A nanobody against a CopG family regulator

The surface this nanobody covered on its target, a CopG family transcriptional regulator from Chloroflexota, was built from a few strands, the loops beside them and short helical stretches. It mixed acidic side chains with nonpolar patches. All structures and outcomes here came from computational prediction of the interface, and none was measured.

The target, possibly one domain of the full protein: MRYARCIHNEGNEASLDVGSIYKVLRTTETEKASGMLRVVDNEGEDYLYPDDWFEPVPEREIASMLSEPLTIYVSQLVKTEIRDRANARGISMSAVVRTWIDERLDLPAQAGQAAS

The starting nanobody: DVQLVESGGGVVQPGGSLRLSCVASGYTVSSLSLGWYRQAPGKEREKVAHIGRSGNTYYADSAKGRFTISRDESKNTVYLQMNSLRPEDTAAYYCRAFDWDEWEDYWGQGTLVTVSS

A model of the two together, with the target as the first chain:
């Protein structure tokens, strides 16, 4: 899986935030030759952007950083069920939830958390 | 193979200036995404500055207004001009190059910058 951090967004401030990390999809040979990256932007759709609007982020660096919080409220029953599954697998509750999120988001099986 | 060699590090007083150089071989600097990173003892490596293939630049907040990244295609070199240096800038500084076409990442061996009063 390939990722890049946005470093320039003039004219596209709604679609890209400077400092945010975005997924980079495979490109055609013509797109590569044109200096373009296919990026899934804030709207969740892929578009072509100039590659010098980005800096690369190695997948390993992303996996080691697990630093973006997502805070949600769930029922007591849901939390208990998550805890029970985590205990059965010997992993954290967050790891259980991350696995489900990765599965649902149509990410490659190697979505940063599982691959080294 | 891309090889990166940094130079220009040294010891300087607070308020001083240094210019770091990174000479690339095996590739043309204008075809790469280039950056400078630093790592202070006991801390994680952090980005300082970046220049893309078309010349767009980015600076970390700690460097903005004091540091300038540039490149010289005729010498196949990327520079980091560091002005108004502070003790907290003390670190090993690393040149990084990335090839978007091959998705390959290259790092230099680093050059030490010490800012002490």

Residues are numbered sequentially along each chain, without an antibody numbering scheme. At the start, the binder's CDR2 loop faced target D51 and D52, framework K47 formed a salt bridge with target E55, and CDR3 laid F98, W100 and W103 across the strands. Each variant was made from the best design so far, called the parent.

Introducing R53S/G55P into the binder left its predicted affinity about the same. In CDR2, R53 had formed a salt bridge with target D51. Serine replaced that with a hydrogen bond to D51 and a backbone hydrogen bond to D52, perhaps an even trade. Position 55 only grazed target D52 as either glycine or proline. The starting design remained the parent.

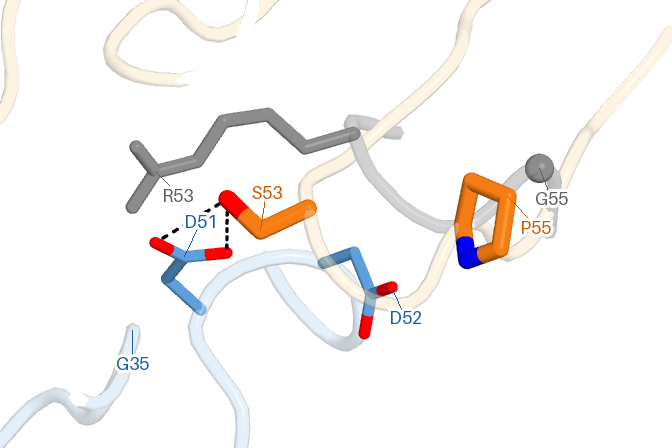
R53S/G55P near target G35, D51 and D52, with old side chains in gray, new ones in orange and target residues in blue. Only one of the repeated predictions is pictured each time, with dashes for its possible hydrogen bonds; the text follows the consensus of the predictions, so the two can differ.

For the S54N/D101E variant, the predicted strength of binding grew. Binder S54 had hydrogen-bonded to target D52 through both side chain and backbone. The longer asparagine kept the backbone bond, packed against D52 and reached the backbone of target G35. In CDR3, glutamate settled against target K32, which aspartate had only brushed. Extra reach may have helped at either site, and both swaps were carried forward.

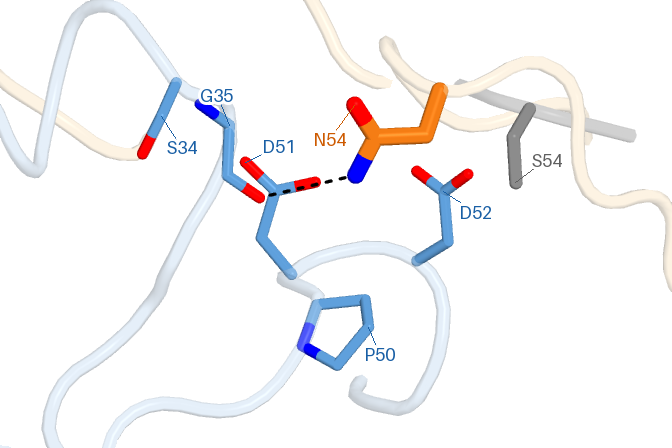
S54N beside target S34, G35, P50, D51 and D52.

Versus the parent, W100R/D105S was predicted to bind better. Binder W100 had spread over target A4, L37, D51 and F54 through P56. Arginine covered less, resting on D51 and P56, but hydrogen-bonded to the backbone of D51 and F54. S105 lay lightly against target P58, R60 and E61, where aspartate had made no steady contact. Both swaps made the binder less negative, which plausibly suited this acidic surface.

Elsewhere, binder Y37 gained a hydrogen bond to target E55, and binder K47 and Y58 packed on target I7 and W53 respectively, while E101 lost its contact with K32. This variant became the parent.

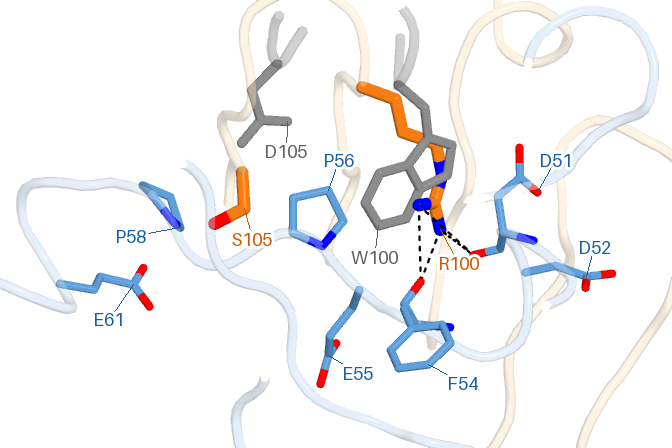
W100R/D105S with target D51, D52, F54, E55, P56, P58 and E61.

The effect of F98M/W103R on predicted binding was a large drop. In the parent's CDR3, F98 lay on target E55 and P56, while W103 covered R2, Y3, V24, L37 and P56 and hydrogen-bonded to the backbone of Y3. The variant could not be placed reliably on the target, so its contacts were unknown. Flexible chains may have been poor substitutes for flat rings on this patch.

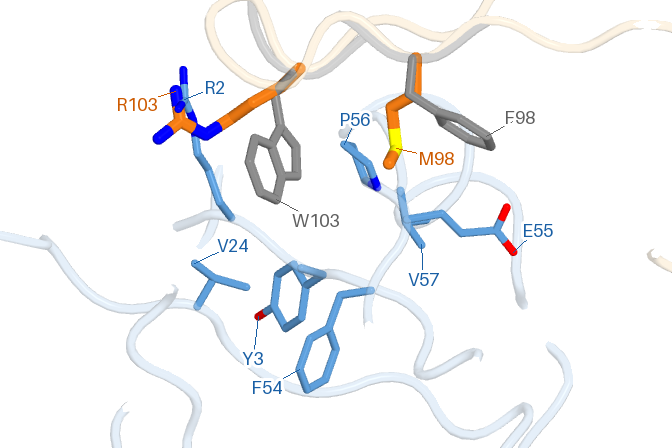
F98M/W103R overlaid on the parent's pose, with target R2, Y3, V24, P56 and their neighbors.

L34F/G52A strengthened predicted binding. Binder A52, in CDR2, set its methyl group against target D52, which glycine had scarcely reached. Binder N54 regained packing on D52, while Y58 lost its packing on target W53. Position 34, in CDR1, made no steady target contact before or after, so any contribution from it was presumably indirect. Both swaps were kept in the new parent.

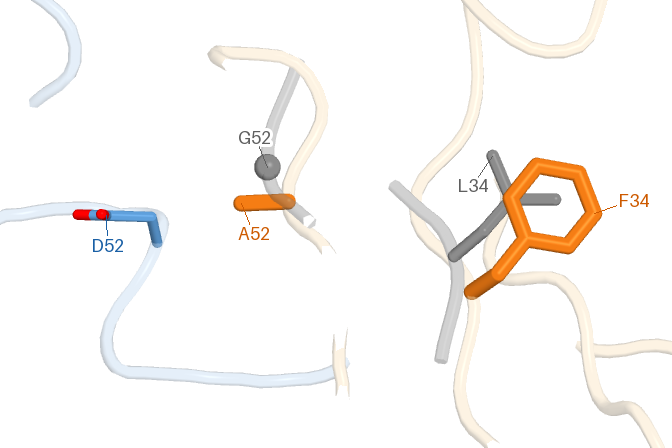
L34F/G52A with target D52.

Introducing N56Y/R96H sharply lowered the predicted affinity and left no dependable model of the complex. Binder N56 had hydrogen-bonded to target D52, and R96 in CDR3 had formed a salt bridge with target E61. Tyrosine is much bulkier than asparagine, and histidine is shorter than arginine and mostly uncharged, so either could have disturbed a polar pairing.

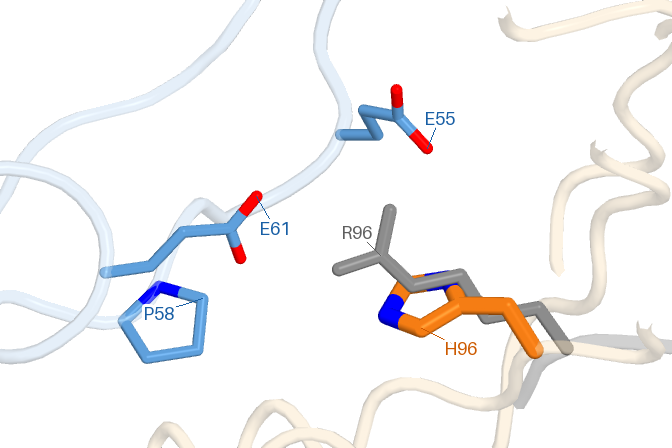
R96H near target E55, P58 and E61.

For the R100Y/W103I variant, the predicted strength of binding shrank. Binder Y100 kept the hydrogen bond to the target's F54 backbone and the packing on P56, but let go of D51. I103 touched only target M1, giving up the whole patch that tryptophan had covered. The bond from binder Y37 to target E55 also disappeared. Thinner contact at both CDR3 positions probably explained the decline.

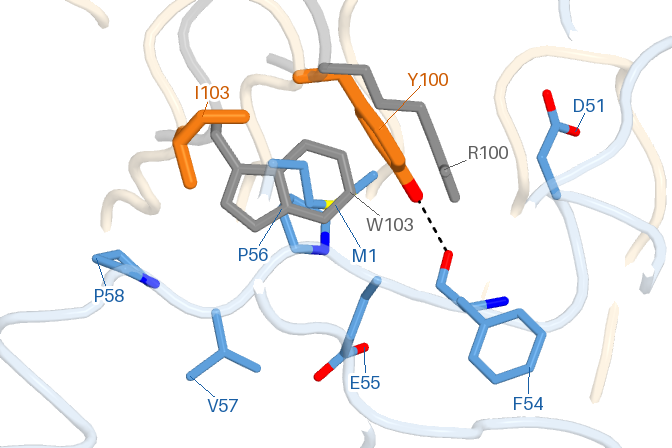
R100Y/W103I with target M1, D51 and F54 through P58.

Versus the parent, R53T/N54S was predicted to bind about equally well. Binder T53 lost the salt bridge to target D51 and made no steady contact in its place. S54 still hydrogen-bonded to target D52, though without asparagine's packing. Again the bridge from position 53 looked dispensable, and the return to serine cautioned against crediting asparagine alone for the earlier gain. The parent was retained.

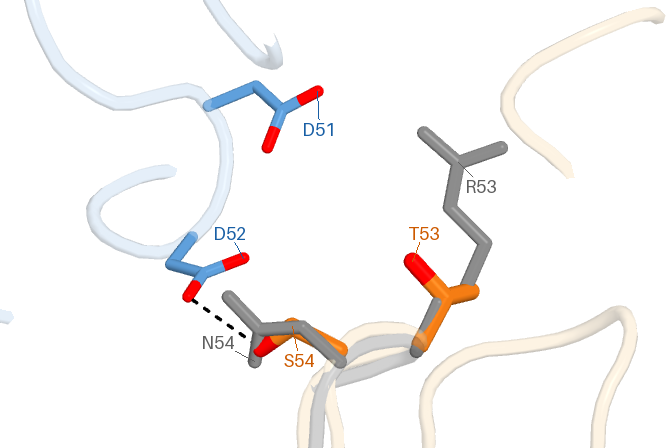
R53T/N54S beside target D51 and D52.

The effect of N54L/E104R was a steep fall in predicted binding. Leucine, unable to hydrogen-bond through its side chain, lost binder N54's hold on target D52. In CDR3, E104 had formed a salt bridge with target R60, whereas arginine brought a like charge and merely skimmed P58. Each swap removed a polar pairing, and their shares of the loss could not be separated.

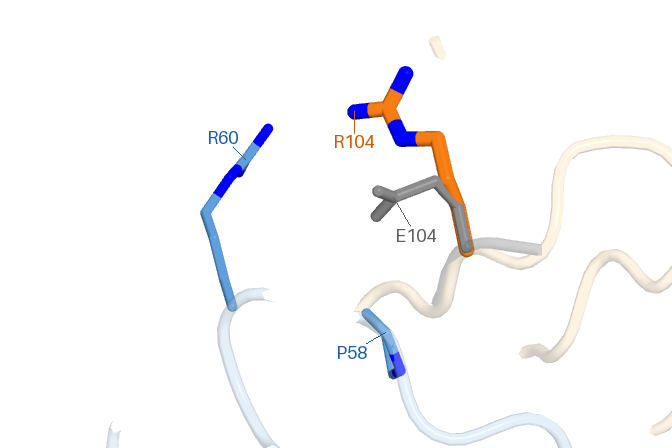
E104R near target P58 and R60.

Y58Q/F98P greatly weakened predicted binding, and no trustworthy pose emerged. Binder Y58, in CDR2, had packed on target H8 and D52 and hydrogen-bonded to D52. Glutamine can form hydrogen bonds but offers no ring. Proline removed the ring that lay on target E55 and P56, and may also have distorted the CDR3 backbone.

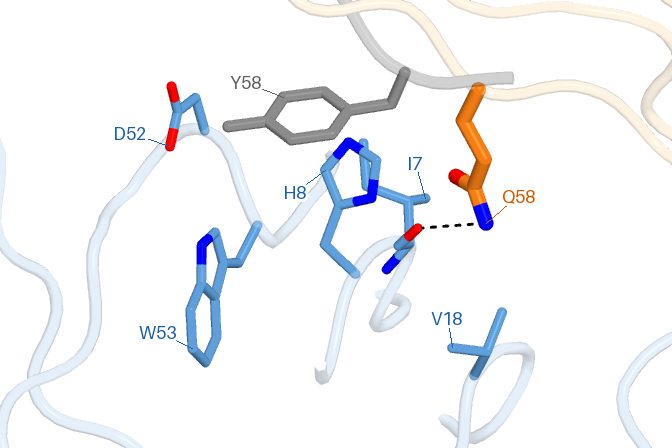
Y58Q among target I7, H8, V18, D52 and W53.

Introducing W103Q/S105M lowered the predicted affinity a great deal, again without a reliable pose. Binder S105 had been only loosely near target P58 and R60, so it had little contact to lose, although methionine might have crowded the site. The likelier cause was the exchange of W103's broad ring for a polar amide over target V24, L37 and P56.

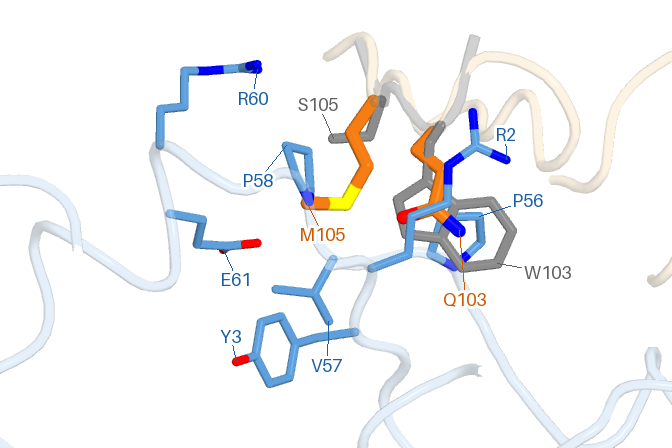
W103Q/S105M overlaid on the parent's pose, with target R2, Y3, P56, P58, R60 and their neighbors.

For the R53Y/W103M variant, the predicted strength of binding fell steeply. Binder Y53 traded the salt bridge with target D51 for a hydrogen bond and packing. M103 retained target R2 and P56 but lost Y3, V24 and L37. Binder R100 also shifted, gaining a salt bridge to D51 while losing its packing there and its bonds to the target backbone. Since position 53 had tolerated other swaps, the lost tryptophan was the stronger suspect.

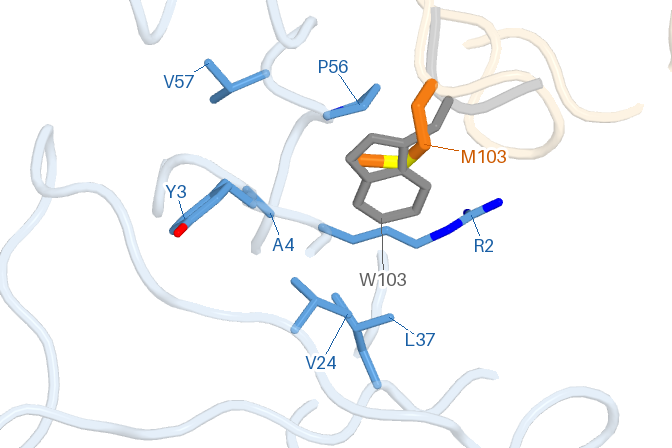
W103M facing target R2, Y3, A4, V24, L37, P56 and V57.

Versus the parent, R96K/S105V was expected to bind about as well. Binder K96 kept a positive charge near target E61 but made only faint contact in place of arginine's salt bridge. V105 packed on target P58, a reasonable partner for a small nonpolar side chain. A loss and a gain may have cancelled, or neither mattered much. The parent stayed unchanged.

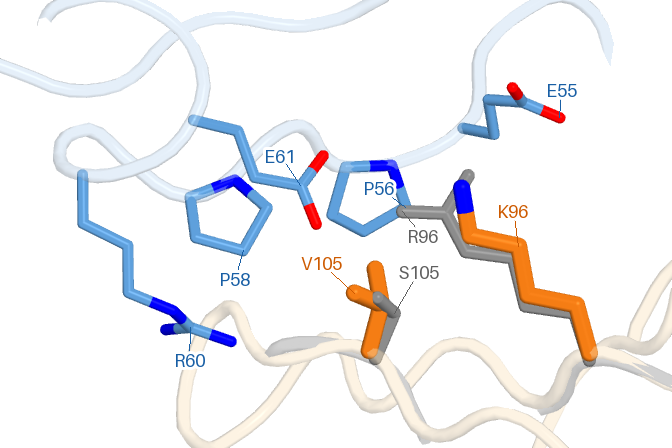
R96K/S105V with target E55, P56, P58, R60 and E61.

The effect of A52Y/D99N on predicted binding was a severe loss, with no convincing placement on the target. Binder A52 had sat directly against target D52, where a tyrosine ring may not have fitted. D99 in CDR3 had only brushed target P56, though removing its charge could have altered the loop.

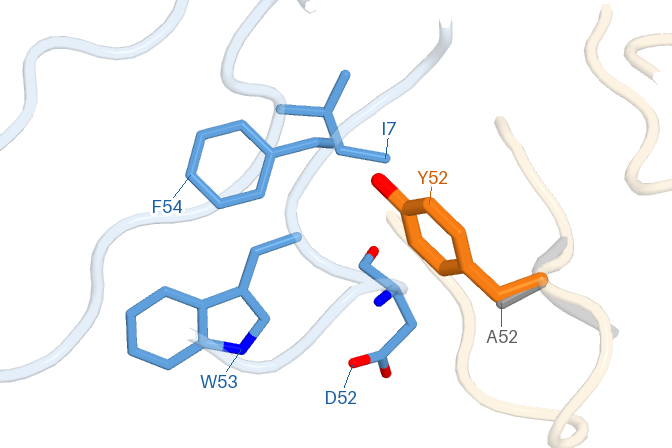
A52Y overlaid on the parent's pose, near target I7, D52, W53 and F54.

R96Y/R100L weakened predicted binding by a wide margin. Binder Y96 hydrogen-bonded to target E55 instead of bridging to E61. L100 still packed on target D51 and P56 but could not donate arginine's hydrogen bonds to the backbone. Binder W103 picked up a contact with target A4, yet this apparently did not offset the loss of those bonds and of positive charge facing an acidic surface.

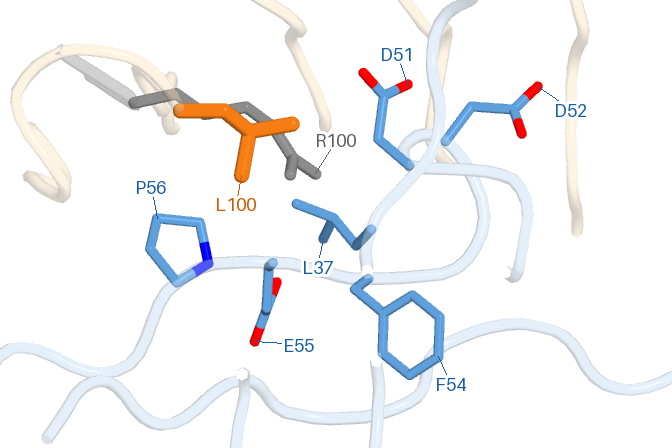
R100L with target L37, D51, D52, F54, E55 and P56.

Introducing Y58Q/W103D drove the predicted affinity far down, and the binder's position became uncertain. The swaps removed both the ring on target H8 and D52 and the ring spanning R2, Y3, V24, L37 and P56. A short, charged aspartate seemed especially ill suited to that second, largely nonpolar patch.

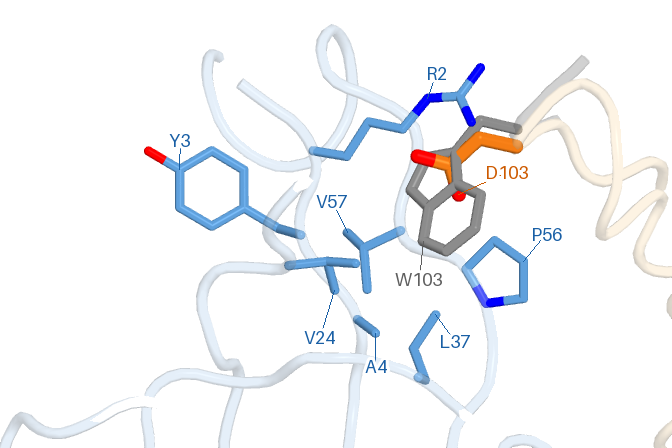
W103D overlaid on the parent's pose, with target R2, Y3, V24, L37, P56 and their neighbors.

For the Y58F/W103L variant, the predicted strength of binding also dropped sharply, without a credible pose. These were gentler swaps. Phenylalanine kept the ring but lacked the hydroxyl for bonding to target D52, and leucine was nonpolar but lacked tryptophan's breadth and ring NH. Hydrophobicity alone appeared insufficient at one or both of these binder positions.

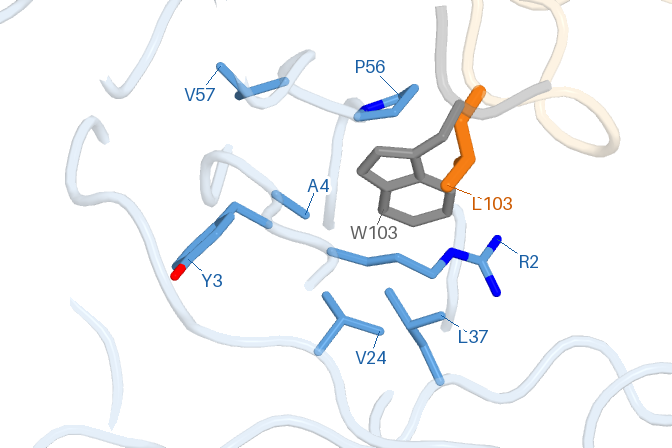
W103L facing target R2, Y3, A4, V24, L37, P56 and V57.

Versus the parent, Y58R/S105V was predicted to bind far worse. Binder R58 packed on and hydrogen-bonded to target H8 but lost D52, and binder N54 lost its packing on D52 too. V105 rested on target P58, just as it had in the R96K/S105V variant, which held level. That pointed to the swap at position 58 as the probable cause.

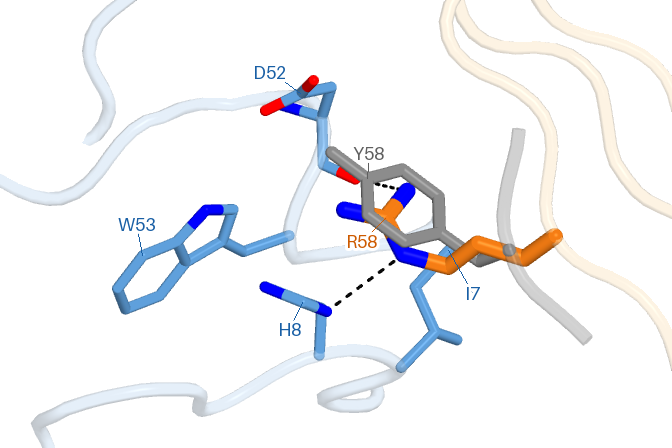
Y58R among target I7, H8, D52 and W53.

The best design overall carried L34F/G52A/S54N/W100R/D101E/D105S. It was predicted to bind far better than the starting nanobody, with moderate confidence in the modelled interface.

Its sequence: DVQLVESGGGVVQPGGSLRLSCVASGYTVSSLSFGWYRQAPGKEREKVAHIARNGNTYYADSAKGRFTISRDESKNTVYLQMNSLRPEDTAAYYCRAFDREEWESYWGQGTLVTVSS

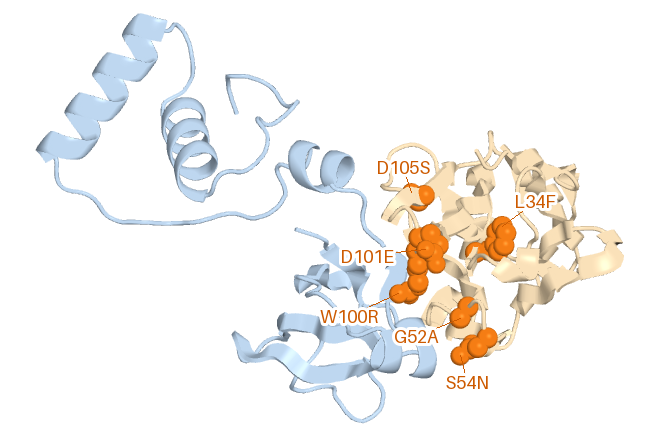
The final complex, with the target in pale blue, the binder in pale orange and side chains that differ from the start as orange spheres.

Because swaps came in pairs, the lessons for individual positions remained inferences. The predictions favored a broad tryptophan at binder position 103 over target R2, Y3, V24, L37 and P56, with phenylalanine at 98 on E55 and P56. Around target D52 they favored tyrosine at 58, a small alanine at 52, asparagine or serine at 54 and asparagine at 56. Arginine at 100 suited the backbone of target D51 and F54. Charge pairing completed the interface, with binder K47 at target E55, arginine or lysine at 96 near E61, and binder E104 at R60.

Positions 53 and 105 tolerated several small side chains. The predictions argued against replacing W103, Y58 or F98, adding bulk at 52 or 56, putting leucine in place of the hydrogen-bonding residues at 54 and 100, stripping the positive charge from 96, and facing target R60 with another positive charge.